Researcher: Which surface does the binder cover on this bacterial LacI family transcriptional regulator?

Target: MEDSDYVYSNLQPAVEEALETMFAAGRQRIAFAGIGVVGKTLSTSDPEVRTHTYSCFMERVGRQPEFISASFSYEVPAPERVAIVREYIEEHGCPDAILCVNDDVATQVYRALMDLGRRIPEDVLLVGCDGLPVLQYFEPPISTISQPLEQICATAWRFLQARMADPNRPLQQESMEARLVATRSLGISS

Starting 64-residue minibinder: SDFEDGIIPIPPNLSDREMVNTFIAYAASMLKNGGLLPPDASQEEVIEYLKERLDDELEKYLEN

This is the structural model for those sequences.
């Protein structure tokens, strides 16, 4: 990786901003809902940037990290994926705020919370990550972390074309900033 | 992993065709995960999307 061209989305500042917002709103039990393999749990040693940022934040504020393992596999039917989250909450109680690894997990968590009669944002703050337009159709609209995906692809294509034209050119590496799109699911009034 | 970061190592010792295939694979994954393409978009649909936004001659790199 370090000896290749690359473009990446820098998620850390936006993830930190979401967590700071939850913390400033007085939410004491802040969980991270990530993608797990059946039979495995997420842990603080996971190097994935969103998971790692969450773990570092919780350590910094002196709180125990709490992980909810969800499925991203489309081979698992949607009701079963939702049930994994719902059963976790039934067994362990409901967090006050949930940061989700991506928007798909956020929709699973949303459905599970609705099944359990929880209110967003009154009972639980909720944030996804991807920036999917569909999140704006929810009630409330679901907050997310938006990535500049077309710009990332365009920059990567430009790097690739330059490399094809000059195989010996210096390394081309760029990061781009993701952005928190805060809505009522984070307690933000419109 | 597939969900960690954006895009794309472009390893320096690949042929042009290999570089383009690598780019398409990573871009497809990112665009699908980001909701700009359906999760089940075919490779042909991915290529059409990229041609429209990036380079209308992109597929010519794959013909060789």
């Amino acid at each position: 990786m370090e000896d290749s061209d690359y473009v990446y989305s820098n998620l850390q500042p936006a993830v930190e901003e979401a967590l700071e917002t939850m913390f400033a709103a007085g939410r004491q039990r802040i969980a991270f809902a990530g993608i797990g393999v059946v039979g495995k749990t997420l842990s603080t040693s996971d190097p994935e940037v969103r998971t790692h940022t969450y773990s570092c934040f919780m350590e910094r504020v002196g709180r125990q990290p709490e992980f909810i393992s969800a499925s991203f596999s489309y081979e698992v039917p949607a009701p079963e994926r939702v049930a994994i989250v719902r059963e976790y909450i039934e067994e362990h109680g409901c967090p006050d705020a949930i940061l989700c690894v991506n928007d798909d997990v956020a929709t699973q968590v949303y459905r599970a919370l609705m099944d359990l009669g929880r209110r967003i944002p009154e009972d639980v703050l909720l944030v996804g990550c991807d920036g999917l337009p569909v999140l704006q159709y929810f009630e409330p609209p679901i907050s997310t972390i938006s990535q500049p995906l077309e710009q990332i692809c365009a920059t990567a294509w430009r790097f690739l074309q330059a490399r094809m034209a000059d195989p010996n050119r210096p390394l081309q590496q760029e990061s781009m900033e993701a952005r928190l799109v805060a809505t009522r699911s984070l307690g933000i009034s419109s | 992993s597939d969900f960690e970061d954006g895009i794309i190592p472009i390893p320096p010792n690949l042929s042009d065709r290999e570089m383009v295939n690598t780019f398409i694979a990573y871009a497809a994954s990112m665009l699908k995960n980001g909701g700009l393409l359906p999760p089940d978009a075919s490779q042909e649909e991915v290529i059409e999307y990229l041609k429209e936004r990036l380079d209308d001659e992109l597929e010519k790199y794959l013909e060789n």

Modeller: It pairs with the target's N-terminal strand and covers the helix face running from Leu149 to Met164. Every structure and effect here is predicted, with no input from measurement. Replaced residues always belong to the binder, and the partners they touch to the target.

Researcher: Binder Asp16 touches Met164, and Met30 touches Leu149 and Ile152. Can proline in place of Asp16, with leucine in place of Met30, be regarded as beneficial?

Modeller: No, the pair is predicted to be inconsequential, so the starting design remains the current lead. Pro16 still meets Met164, while Leu30 only grazes its partners, suggesting that close packing there matters little.

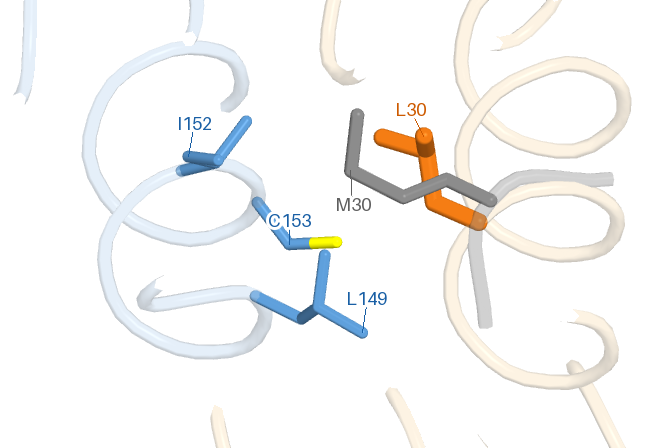
Leucine in place of Met30 near Leu149 and Ile152, with the old side chain gray, the new one orange and target residues blue. In every panel, a dashed line is a polar contact in that particular model; the discussion ignores those that don't recur across predictions.

Researcher: Ile7 pairs backbones with Val7 and touches Ile152 and Cys153; Pro9 touches Met1. Evaluate glutamine in place of Ile7 with arginine in place of Pro9: better, worse or equivalent?

Modeller: A better binder in the predictions, and the new lead. Gln7 hydrogen-bonds to Tyr6 and lies against Tyr6 and Tyr8, while Arg9 touches Met1, Ser4 and Tyr6. The strand seems to resettle, with long polar side chains suiting the target's tyrosines.

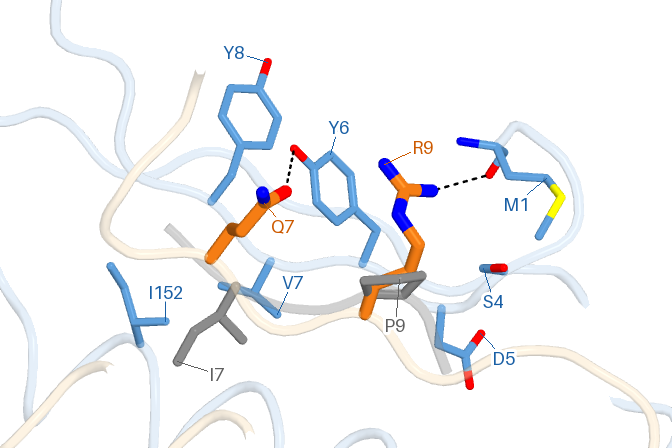
Glutamine in place of Ile7 and arginine in place of Pro9, near target Ser4, Tyr6 and Tyr8.

Researcher: Ile10 pairs backbones with Asp5, and Phe23, on the first helix, rests against Cys153, Ala156, Trp157 and Leu160. True or false: leucine in place of Ile10 with isoleucine in place of Phe23 would cost binding.

Modeller: True, much of the predicted binding is lost, and the mutant cannot be placed reliably. Isoleucine may fail to fill the ring's space, though either replacement could be responsible.

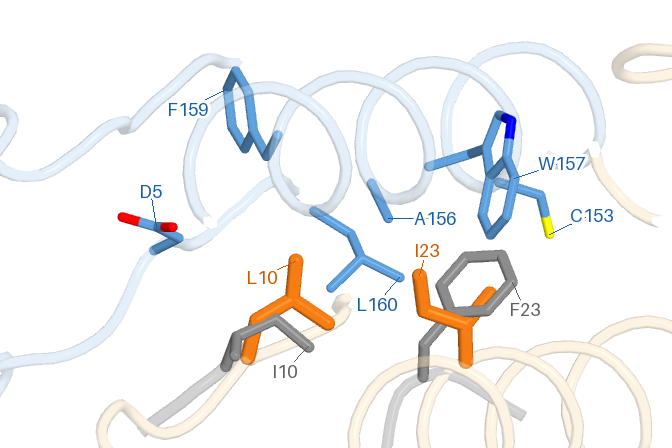
Isoleucine in place of Phe23 and leucine in place of Ile10, near target Asp5, Trp157 and Leu160.

Researcher: Along that helix, Asp16 meets Met164, Met30 meets Leu149 and Ile152, and Asn33 grazes Leu132. Are isoleucine in place of Asp16, asparagine in place of Met30 and alanine in place of Asn33 likely to be harmful?

Modeller: No, they are predicted to be beneficial, and all are carried forward. Ile16 touches Met164, Asn30 touches Leu149, and Ala33 skims Asp130, Leu132 and Leu149. Elsewhere, binder Asp5 gains a hydrogen bond to Gln147. Isoleucine plausibly suits a methionine neighbour better than aspartate does, but its contribution is not isolated.

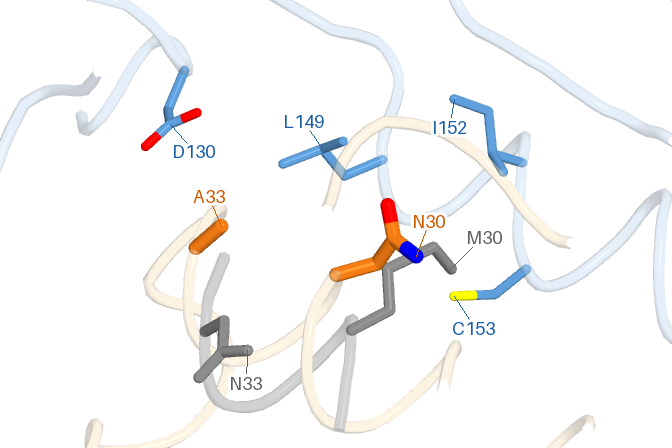
Asparagine in place of Met30 and alanine in place of Asn33, near target Asp130 and Leu149.

Researcher: Ile8 now pairs backbones with Val7 and sits against Ile152, Cys153 and Ala156; Leu31 touches Cys153. Would tyrosine in place of Ile8 with methionine in place of Leu31 be a gain or a loss?

Modeller: A large predicted loss. Met31 still touches Cys153, and Tyr8 keeps the pairing and Ala156 but loses Ile152 and Cys153. The ring probably fits poorly where a compact, branched side chain nestles.

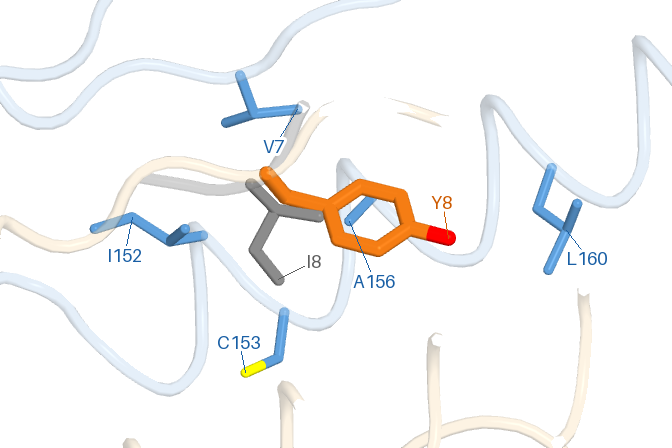
Tyrosine in place of Ile8, near target Val7, Ile152, Cys153 and Ala156.

Researcher: Gly6 pairs backbones with Ser9, Arg53 forms a salt bridge with Glu150, and Asp55 touches Trp157 and hydrogen-bonds to Gln161. Describe binding with alanine in place of Gly6, isoleucine in place of Arg53 and alanine in place of Asp55.

Modeller: It is predicted to be weaker than the current lead's. Ala6 keeps its pairing and adds a backbone hydrogen bond to Gln147. Ile53 touches Glu150 and Cys153 without a salt bridge, and Ala55 has no lasting partner. The lost polar contacts may outweigh the additions.

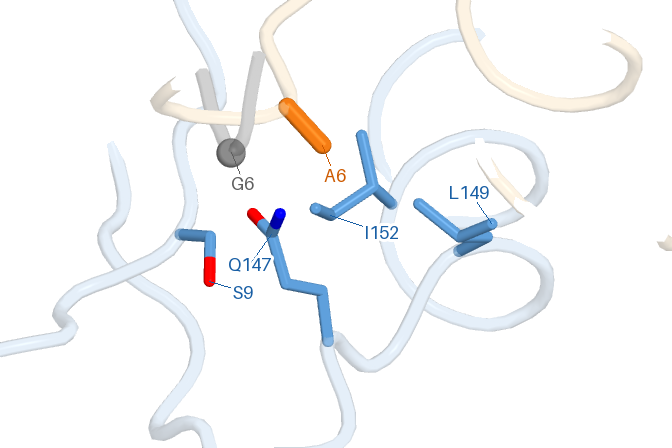
Alanine in place of Gly6, near target Ser9 and Gln147.

Researcher: Arg9 lies against Ser4 and Tyr6, Ile10 pairs with Asp5 and touches Leu160, and Leu36, in a loop, touches Glu150. Can glutamine in place of Arg9, lysine in place of Ile10 and methionine in place of Leu36 be considered beneficial?

Modeller: No, they are computed to be strongly detrimental, leaving no trustworthy bound arrangement. Putting lysine's charge beside hydrophobic Leu160 is one plausible cause.

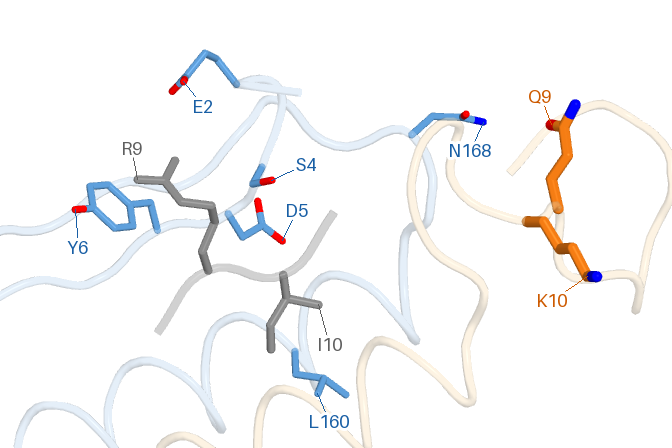
Lysine in place of Ile10 and glutamine in place of Arg9, overlaid on the earlier design's pose near target Asp5, Tyr6 and Leu160.

Researcher: Gly6 and Ile10 make backbone hydrogen bonds to Ser9 and Asp5, respectively. Is a mutant with threonine in place of Gly6 and tyrosine in place of Ile10 better, worse or equivalent?

Modeller: A far worse binder, as modelled. Tyr10 keeps Asp5 and Leu160 and adds hydrogen bonds to Ser4 and Ala156, but Thr6 loses the Ser9 pairing and merely brushes Val7 and Tyr8. A branched residue may distort the entry to the strand.

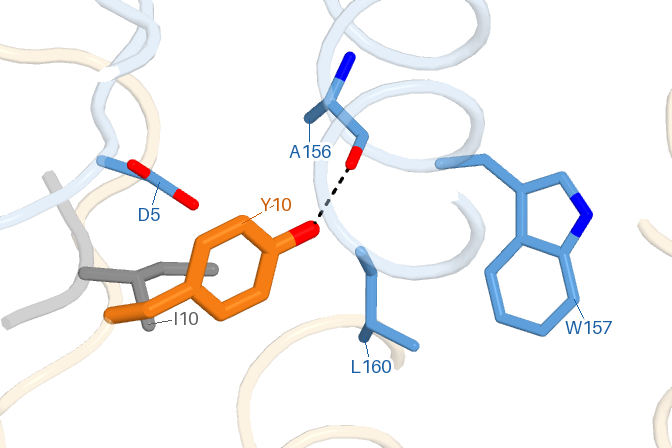
Tyrosine in place of Ile10, near target Asp5, Ala156 and Leu160.

Researcher: Pro12, just past the strand, touches Arg163 and Leu171; Met19 touches Leu160 and Arg163; Leu31 touches Cys153. True or false: alanine in place of Pro12, leucine in place of Met19 and phenylalanine in place of Leu31 would cost binding.

Modeller: True, predicted binding falls. Ala12 gains a backbone bond to Asp3 but loses Leu171, Leu19 loses Arg163, and Phe31 adds Glu150. Binder Ile10 also leaves Leu160, so looser packing around this end of the target helix may be responsible.

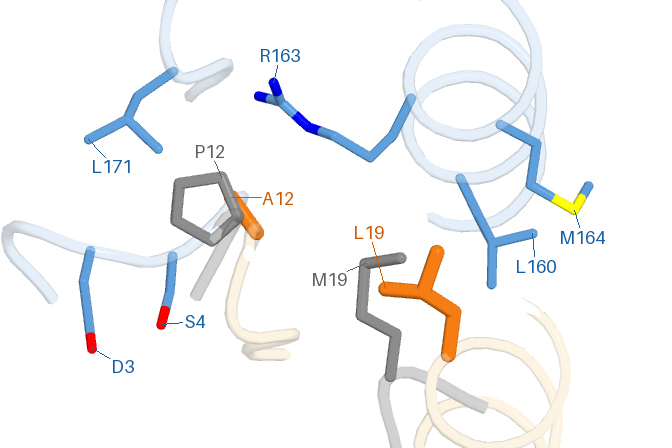
Alanine in place of Pro12 and leucine in place of Met19, near target Leu160, Arg163 and Leu171.

Researcher: The binder's own Asp5 forms a salt bridge with Arg50, hydrogen-bonds to Gln147 and lies near like-charged Asp130. Pro11 grazes Asp3 and Ser4. Is methionine in place of Asp5, with alanine in place of Pro11, likely to do harm?

Modeller: No, the expected effect is neutral, and the current lead stays. Met5 rests against Asp130, Gln147 and Leu149, while Ala11 remains peripheral. New packing and relief from repulsion may offset the lost polar bonds.

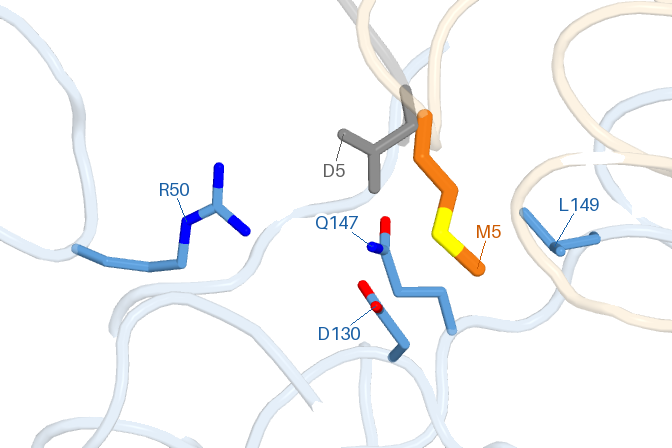
Methionine in place of binder Asp5, near target Arg50, Asp130, Gln147 and Leu149.

Researcher: Val20 touches Leu160, and Phe23 spans the patch from Cys153 to Leu160. Would methionine in place of Val20 with serine in place of Phe23 be a gain or a loss?

Modeller: A large computed loss, with no dependable placement on the target. Small, polar serine probably leaves that hydrophobic patch uncovered, although Met20 may contribute.

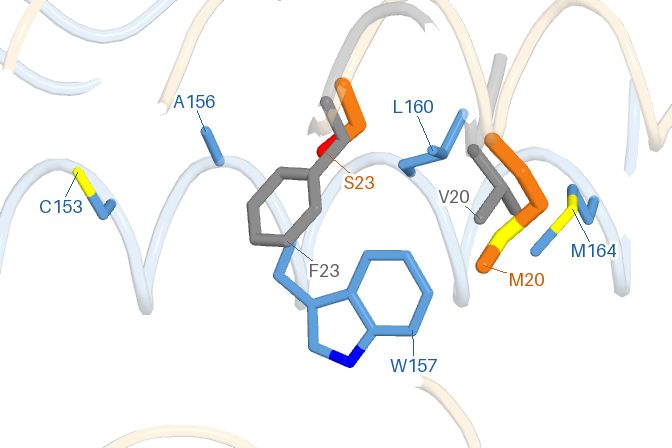
Serine in place of Phe23 and methionine in place of Val20, near target Cys153, Trp157 and Leu160.

Researcher: Ala27 grazes Cys153, Gly34 grazes Leu132 and Leu149, and Leu36 touches Glu150. How does a mutant with leucine in place of Ala27, aspartate in place of Gly34 and glycine in place of Leu36 compare?

Modeller: It is predicted to bind far more weakly than the current lead. Its position is too uncertain for contacts to explain why; crowding at position 27 or a disturbed end to the binder's first helix are possibilities.

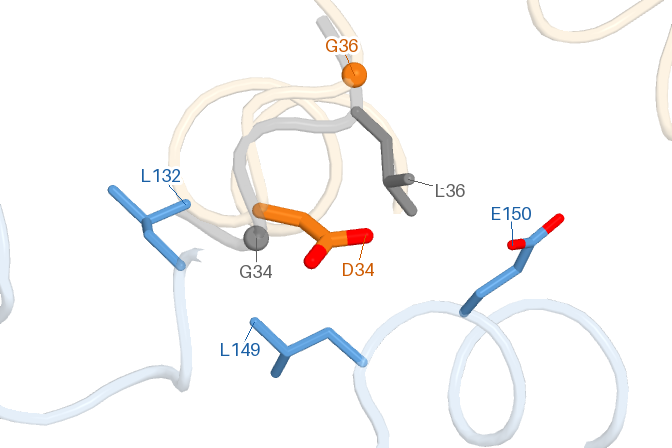
Aspartate in place of Gly34 and glycine in place of Leu36, overlaid on the earlier design's pose near target Leu132, Leu149 and Glu150.

Researcher: Arg9 lies against Ser4 and Tyr6. Can tryptophan in place of Arg9 be regarded as beneficial?

Modeller: No, it is inconsequential in the predictions and is not kept. Trp9 touches the same partners, suggesting that this position does not need a positive charge.

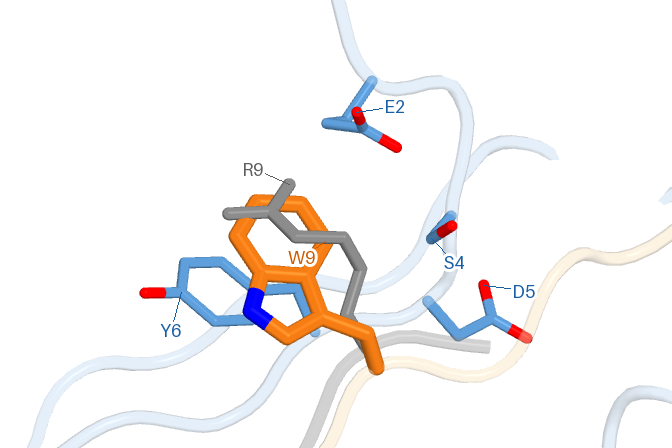
Tryptophan in place of Arg9, near target Ser4 and Tyr6.

Researcher: Binder Asp5 engages Arg50 and Gln147, while Ile8 meets Val7, Ile152, Cys153 and Ala156. Evaluate tyrosine in place of Asp5 with aspartate in place of Ile8: better, worse or equivalent?

Modeller: A far worse binder by prediction, with no credible docked structure. Burying a charge at position 8 seems the likelier cause, since position 5 accepts methionine in an earlier mutant.

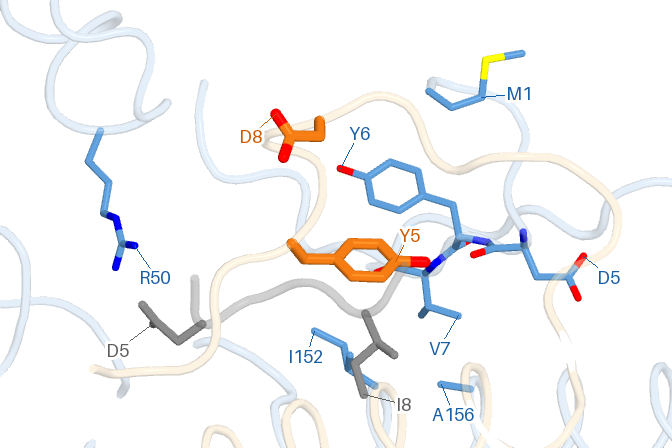
Tyrosine in place of binder Asp5 and aspartate in place of Ile8, overlaid on the earlier design's pose near target Val7, Arg50 and Ile152.

Researcher: Phe3, in the binder's N-terminal tail, has no lasting target contact. True or false: proline in place of Phe3 would cost binding.

Modeller: False; it gains predicted binding and becomes the current lead. Pro3 only brushes Glu48 and Arg50, but binder Ser1 now hydrogen-bonds to Arg50, Asn102 and Asp130. Binder Glu4 and Asp5 lose their salt bridges to Arg50, and Glu4 escapes like-charged Glu48. Proline's restricted backbone probably redirects the tail.

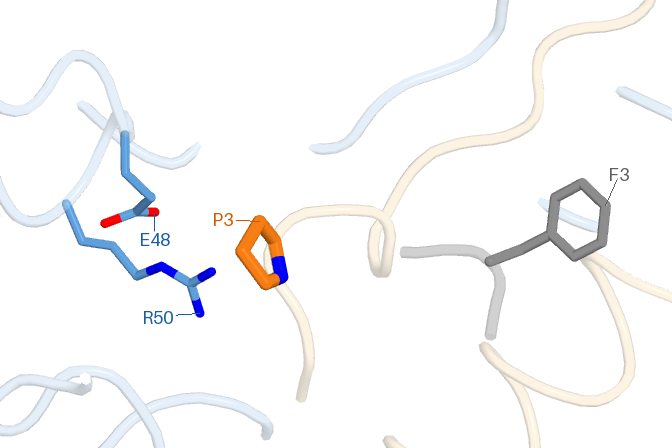
Proline in place of Phe3 near target Glu48 and Arg50, with the old binder overlaid on the new pose.

Researcher: Phe23 covers Cys153, Ala156, Trp157 and Leu160; Asn30 touches Leu149; Leu54, on the second helix, touches Ala154 and Trp157. Are tyrosine in place of Phe23, leucine in place of Asn30 and isoleucine in place of Leu54 likely to be harmful?

Modeller: Yes, they are predicted to be harmful. Tyr23 keeps the ring's contacts and hydrogen-bonds to the Cys153 backbone, Leu30 only skims Leu149 and Ile152, and Ile54 adds Cys153. Binder Ser1 loses its newly gained hydrogen bonds. That loss, or the cost of burying a hydroxyl, may matter, but the contacts single out no replacement.

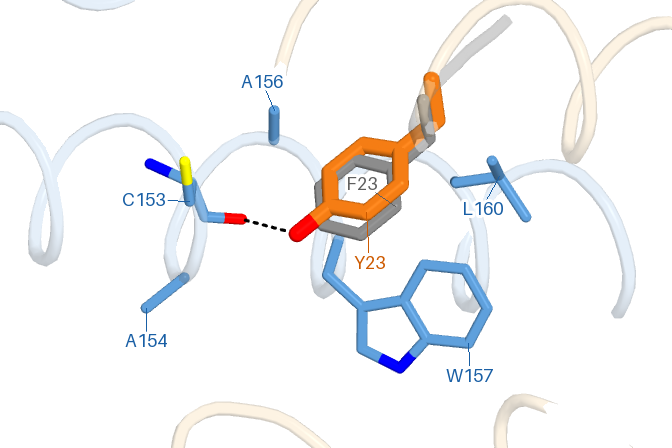
Tyrosine in place of Phe23, near target Cys153, Ala156, Trp157 and Leu160.

Researcher: Which design is best overall?

Modeller: The one with proline in place of Phe3, glutamine in place of Ile7, arginine in place of Pro9, isoleucine in place of Asp16, asparagine in place of Met30 and alanine in place of Asn33. It is predicted to be far better than the start, with a confidently modelled interface.

Its sequence: SDPEDGQIRIPPNLSIREMVNTFIAYAASNLKAGGLLPPDASQEEVIEYLKERLDDELEKYLEN

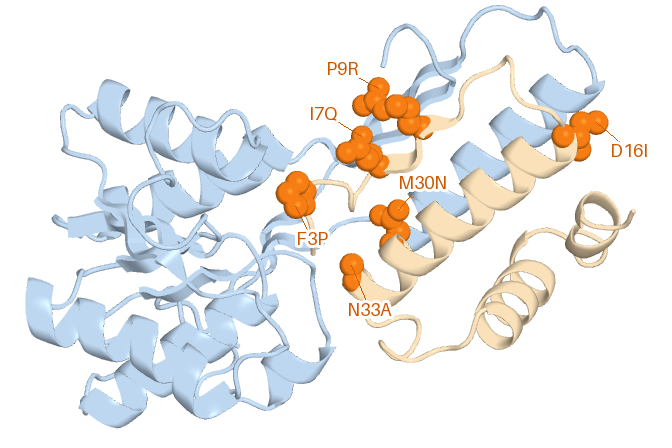
The final complex, with the target pale blue, the binder pale orange and side chains that differ from the start as orange spheres.

Researcher: What does this target want from a binder?

Modeller: The predictions favor backbone pairing from binder Gly6, Ile8 and Ile10 to target Ser9, Val7 and Asp5, with long side chains at positions 7 and 9 along the target's strand. They favor compact hydrophobic Ile8 and aromatic Phe23 against the target helix, surrounded by nonpolar Pro12, Ile16, Met19, Leu31 and Leu54. At the edges, they favor binder Arg53 beside Glu150, Asp55 beside Gln161, and a proline at position 3 that appears to bring Ser1 to its polar partners.

They argue against bulk or charge at positions 8 and 10, branching at 6, losing the ring at 23 and stripping the polar contacts at 53 and 55, although each of these warnings comes from replacements made in combination.